# A helical minibinder for Spy1535, change by change

The target was Spy1535, an uncharacterized protein from Streptococcus pyogenes serotype M6, and the starting design was a 63-residue minibinder with three helices.

Target sequence: MTTEYIGEIVISPRVLEVITGIATTQVEGVHSLHNKKMADSFNKASLGKGVYLQTEEDGSVTADIYVYLQYGVKVPTVSMNIQKTVKSAVYDMAEVPISAVNIHVEGIVAEKTPKPDLKSLFDEDFLDD

Starting design: SEASKIFLEVLSAVVENGGKVSEDDALKYLEDNEKAASSPKEKAKFAMFKELLKEAFDFLANN

In silico complex, binder last:
């Protein structure tokens, strides 16, 4: 897969997994990614860190994200926020449209997660001119 | 944006070359670009990308 503007830079699935993973953990209500070794390591391209990307026949990309959420959150709301944030981050940074983001909630954790505030990098206005 | 393209180049090198790209070298590359950027807005983008790069190294190191 070649990103037109970047010229000769090829965006690998692993790079997209990193972007997706970081974007997911920045969403309010997300505790962590479920770092599950999948028995399905079908192409060895995956980092195995809870984010799994597939390229569909039409060239579109689908993401499956496995998360733990913080106690007290509204699961549908957090899930939709993850989907929105991931789609925006991946498109803004790599110009790759993700057609579907499937959120798999693996559990709820009553633990605080102090993270740097990187949410401004995922705002569409900040990354666009 | 230009900053985003530079960040993506750095991240690609980190991801595809594993332990051959040091965090210090990657951060210095972004810092040099931050200093060379002509606008405060682009400088701010590089500053945030340096923090994002630190998160990327943590992501890659954790299982």
């Amino acid at each position: 897969m070649t990103t037109e503007y970047i010229g000769e830079i090829v965006i690998s699935p692993r790079v997209l997994e990193v972007i997706t993973g970081i974007a997911t953990t920045q969403v309010e209500g997300v505790h962590s990614l479920h770092n599950k070794k999948m028995a399905d390591s079908f192409n060895k391209a995956s980092l195995g860190k809870g984010v799994y990307l597939q390229t569909e026949e039409d060239g579109s990309v689908t993401a499956d994200i496995y998360v733990y959420l913080q106690y007290g959150v509204k699961v549908p709301t957090v899930s939709m926020n993850i989907q929105k944030t991931v789609k925006s981050a991946v498109y803004d940074m790599a110009e790759v449209p993700i057609s579907a983001v499937n959120i798999h909630v693996e559990g709820i954790v009553a633990e605080k997660t102090p993270k740097p505030d990187l949410k401004s990098l995922f705002d569409e206005d900040f990354l666009d001119d | 944006s230009e900053a985003s393209k530079i960040f993506l180049e750095v991240l690609s090198a980190v991801v595809e070359n594993g332990g051959k790209v040091s965090e210090d070298d990657a951060l210095k590359y972004l810092e040099d670009n931050e200093k060379a950027a002509s606008s405060p807005k682009e400088k701010a983008k590089f500053a945030m990308f340096k923090e994002l790069l630190k998160e990327a190294f943590d992501f890659l190191a954790n299982n």

All structures and binding effects here were predicted by a computational model, not measured.

The binder met the target with its first and third helices. Its Leu8, Leu11, Val15, Leu52 and Phe59 covered a largely hydrophobic surface that included target Ile11, Val15, Val18, Ile19, Ile22 and Met93. Binder Lys45 and Met48 reached the target's C-terminal stretch.

## Leu11Glu

Leu11Glu was predicted to destabilize the complex severely. The leucine, in the first helix, had nestled against target Val15, Val18 and Ile19, and the mutant could not be placed reliably. The likely reason is the cost of burying a charge among hydrophobic side chains.

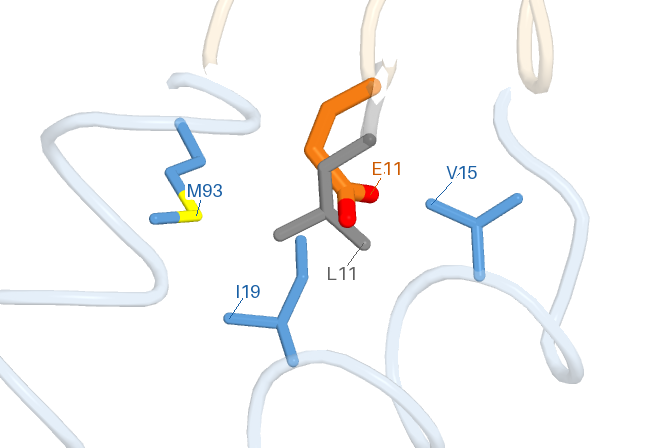
Leu11Glu near target Val15, Ile19 and Met93 (blue), with the old side chain in gray, the new one in orange and the old binder overlaid on the new pose. Each close-up shows one of several predicted models, with close polar atoms joined by dashes; the text counts only contacts that most of the models share.

## Lys5Leu

Predicted stability was essentially unchanged by Lys5Leu, which was not kept. The lysine had only grazed target Ile6, and the leucine found no lasting partner. The binder shifted, gaining contact with target Met93 but losing a backbone hydrogen bond to target Lys49.

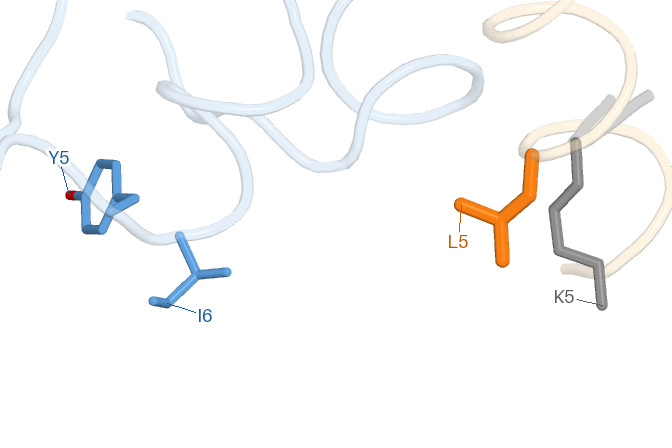
Lys5Leu beside target Tyr5 and Ile6.

## Leu8Trp, Glu16Asn, Lys45Tyr and Asn63Glu

Together, Leu8Trp, Glu16Asn, Lys45Tyr and Asn63Glu were predicted to destabilize the complex greatly. Binder Leu8 had rested on target Ile11 and Ala94, while Glu16 hydrogen-bonded to target Ser12 and Lys45 formed a salt bridge with target Asp129. No dependable binding arrangement emerged. Tryptophan's bulk or the loss of polar pairings could be responsible, but neither was tested alone.

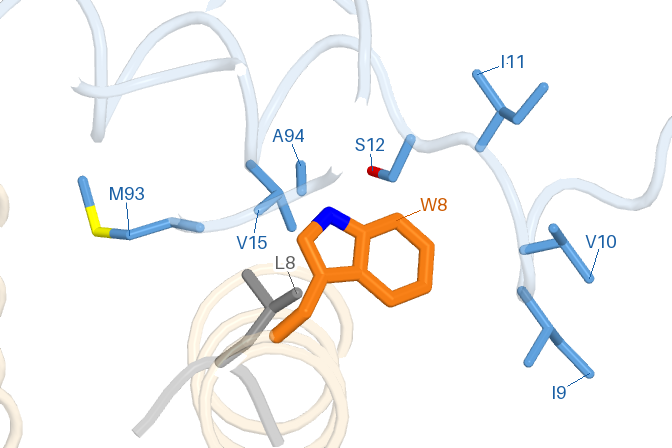
Leu8Trp among target residues including Ile11, Val15, Met93 and Ala94.

## Lys5Arg

Lys5Arg was predicted to destabilize the complex. Arginine replaced a faint contact with target Ile6 by a salt bridge to target Glu4, but the binder moved, separating its Leu11 from target Val15 and its Leu52 from target Met93. The new charge pair apparently did not pay for the rearrangement.

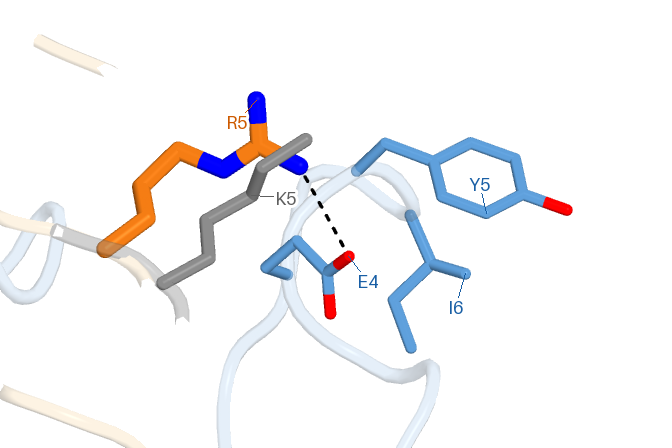
Lys5Arg with target Glu4, Tyr5 and Ile6.

## Leu8Phe, Met48Asn and Leu60Lys

For Leu8Phe, Met48Asn and Leu60Lys combined, the prediction was a large destabilization. Binder Met48 had lain against target Leu118 and Leu121, and Leu60 against target Val18 and Leu47. Making both polar while enlarging position 8 may have spoiled the hydrophobic fit, though the mutant's placement was too uncertain to tell.

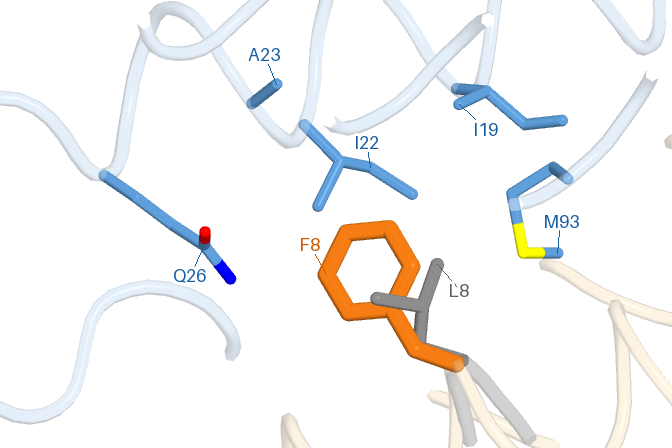
Leu8Phe near target Ile19, Ile22, Gln26 and Met93, with the old binder overlaid on the new pose.

## Phe7Trp, Phe59Met and Asn62Tyr

Phe7Trp, Phe59Met and Asn62Tyr left predicted stability about level and were set aside. Binder Trp7 reached target Ile22 and Met93, and Tyr62 hydrogen-bonded to target Lys37, with no net benefit. Met59 preserved phenylalanine's contacts with target Val18, Gly21, Leu33 and Lys49, suggesting that this site does not strictly need a ring.

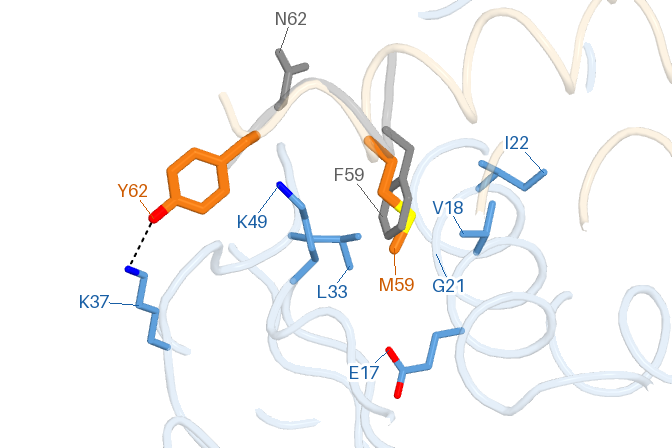
Phe59Met and Asn62Tyr with target residues including Val18, Leu33, Lys37 and Lys49.

## Leu11Phe, Glu31Asp, Glu34Gln and Leu52Phe

The mutant with Leu11Phe, Glu31Asp, Glu34Gln and Leu52Phe was predicted to be about as stable in complex as the current lead, and was not adopted. Binder Phe11 added target Ile22 to its neighbors, and Phe52 exchanged target Leu121 for Ile19. Meanwhile, binder Val15 slid off target Arg14 and Val15, perhaps offsetting any gain. Positions 31 and 34, in the second helix, stayed out of steady contact.

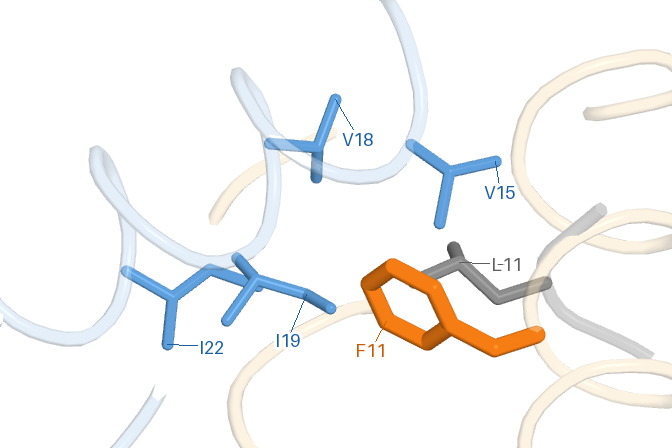
Leu11Phe against target Val15, Val18, Ile19 and Ile22.

## Leu11Phe, Glu55Leu, Ala56Gly and Phe59Tyr

Combining Leu11Phe, Glu55Leu, Ala56Gly and Phe59Tyr was predicted to destabilize the complex. Binder Phe11, Leu55 and Tyr59 all met target Ile22, but the pose shifted and Leu60 left target Leu47. Glycine gave up alanine's light touch on target Val18 and may have loosened the third helix, although its effect was not isolated.

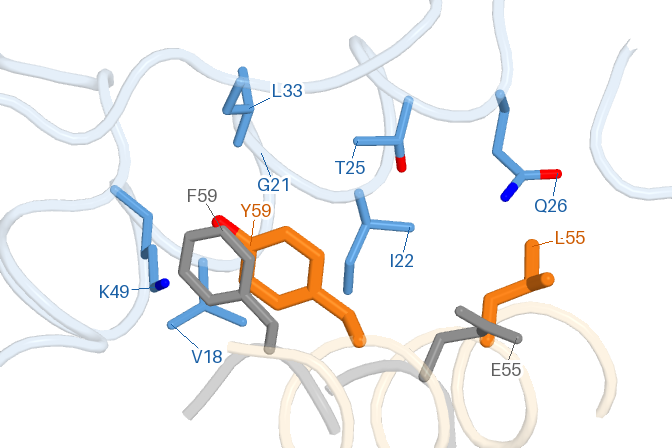
Phe59Tyr and Glu55Leu with target residues including Val18, Ile22, Gln26 and Leu33.

## Ala44Met

Ala44Met made no appreciable difference to predicted stability and was dropped. Alanine had just brushed target Phe126, and the longer methionine found nothing to settle against.

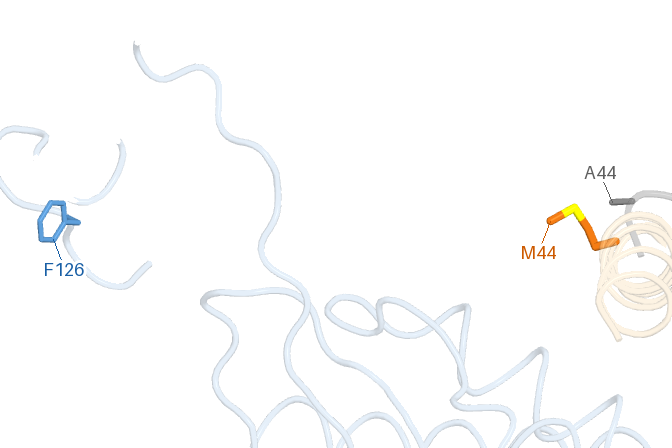
Ala44Met and target Phe126.

## Val15Tyr

With Val15Tyr, the complex was predicted to be strongly destabilized. The binder's valine had fitted against target Arg14 and Val15, whereas the mutant had no trustworthy pose. Tyrosine was probably too large for that space.

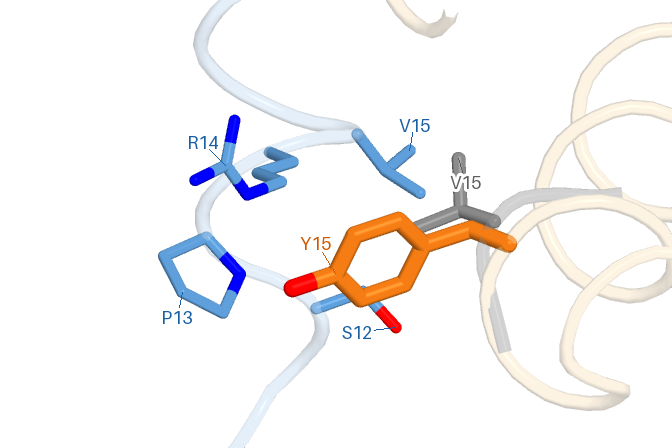
Val15Tyr near target Ser12, Pro13, Arg14 and Val15, with the old binder overlaid on the new pose.

## Ser4Thr

Ser4Thr was predicted to stabilize the complex slightly, and the mutant replaced the starting design as the current lead. Serine had skimmed target Leu127, while threonine leaned on target Met93. Its extra methyl group plausibly suited that hydrophobic neighbor, even though binder Leu8 lost touch with target Ala94.

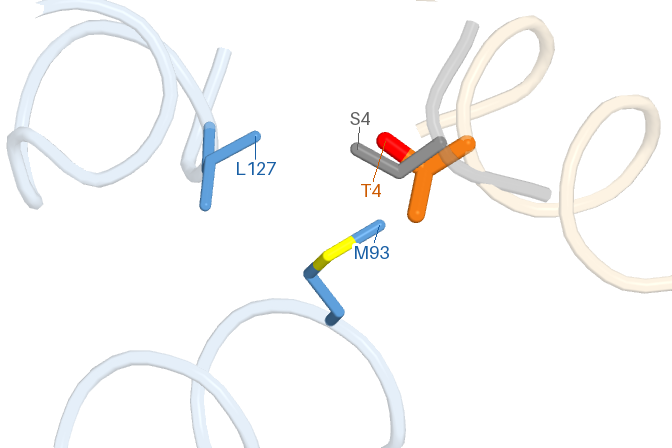
Ser4Thr with target Met93 and Leu127.

## Ala3Pro, Leu11Phe, Phe49Gln and Leu52Phe

Adding Ala3Pro, Leu11Phe, Phe49Gln and Leu52Phe was predicted to stabilize the complex, and all four were carried forward. Binder Phe11 and Phe52 both pressed on target Ile19 and Ile22. Gln49 gave up phenylalanine's contact with target Leu121, and Pro3 had no regular partner. As the binder shifted, its Ser1 hydrogen-bonded to target Glu95 and its Thr4 moved from target Met93 to Ala94.

The same two phenylalanines had appeared in a neutral mutant earlier, so any benefit from them seems to depend on the accompanying changes.

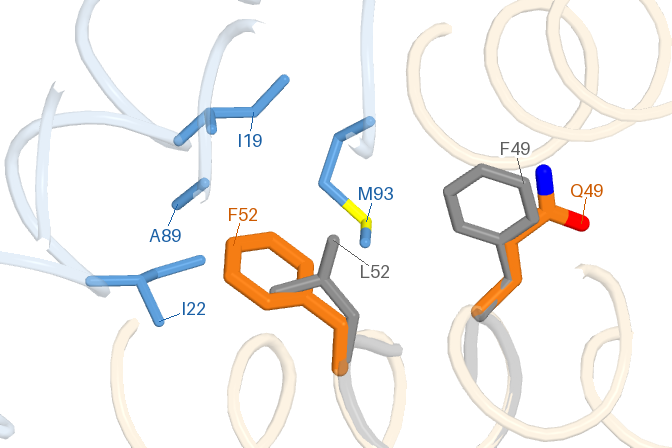
Leu52Phe and Phe49Gln near target Ile19, Ile22, Ala89 and Met93, with the old binder overlaid on the new pose.

## Phe59Tyr

On its own, Phe59Tyr was predicted to be roughly neutral, so the current lead stood. Either ring lay against target Val18, Gly21, Ile22, Thr25 and Leu33, and the added hydroxyl seemed to offer nothing further.

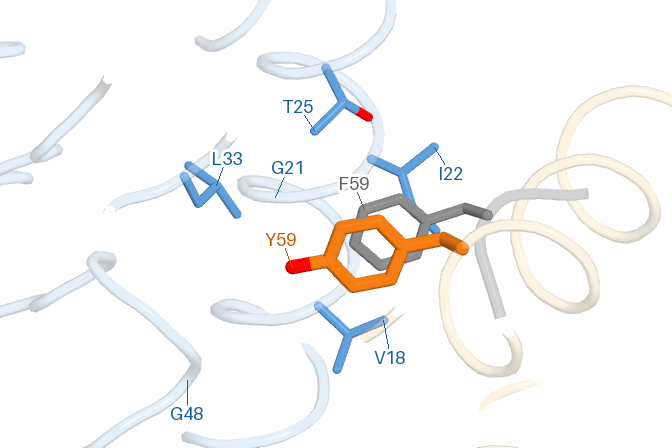
Phe59Tyr among target Val18, Gly21, Ile22, Thr25, Leu33 and Gly48.

## Glu9Arg, Asn17His and Glu55Leu

Glu9Arg, Asn17His and Glu55Leu brought a slight predicted stabilization and were kept. Binder Leu55 settled onto target Ile22 and Gln26, which glutamate had scarcely reached, and Leu60 gained contact with target Val18. Positions 9 and 17 had no persistent contacts, making the hydrophobic leucine the likeliest contributor, though an unproven one.

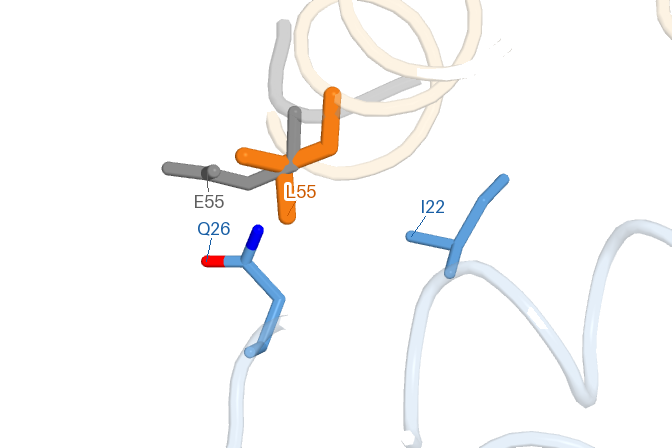
Glu55Leu against target Ile22 and Gln26.

## Arg9Asp

Arg9Asp was predicted to stabilize the complex and joined the current lead. Neither side chain at this first-helix position engaged the target consistently, so the contacts do not explain the gain. A longer-range effect of reversing the charge is one possibility.

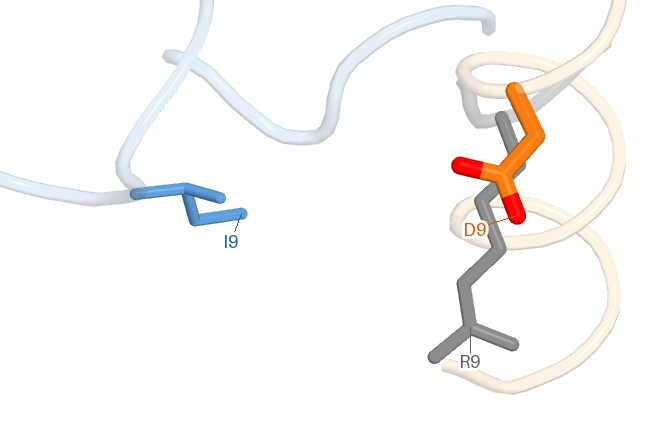
Arg9Asp and target Ile9.

## The final design

That mutant was the best overall, predicted to form a far more stable complex than the starting design. It carried Ala3Pro, Ser4Thr, Glu9Asp, Leu11Phe, Asn17His, Phe49Gln, Leu52Phe and Glu55Leu.

Final design: SEPTKIFLDVFSAVVEHGGKVSEDDALKYLEDNEKAASSPKEKAKFAMQKEFLKLAFDFLANN

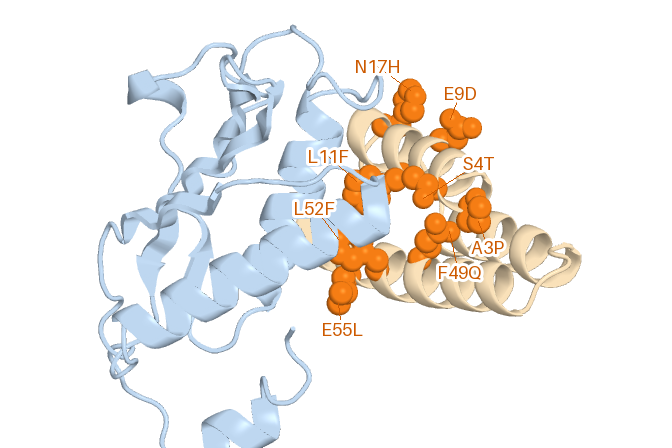
The final complex, with the target in pale blue, the binder in pale orange and side chains that differ from the start as orange spheres.

## What Spy1535 wants from a binder

The predictions favor hydrophobic coverage of target Val15, Val18, Ile19, Ile22 and Met93. In the best combination, binder Phe11 and Phe52 filled the center, flanked by Leu8, a compact Val15 and Leu55. Binder position 59 suits a large, mostly nonpolar side chain. At the edge, the predictions favor threonine at position 4, beside target Ala94 and Glu95, and aspartate over arginine at position 9.

They argue against a negative charge at binder position 11, a bulky ring at 15 and arginine at 5. More tentatively, since these changes came in groups, they discourage aromatics at 8, polar residues at 48 and 60, and glycine at 56.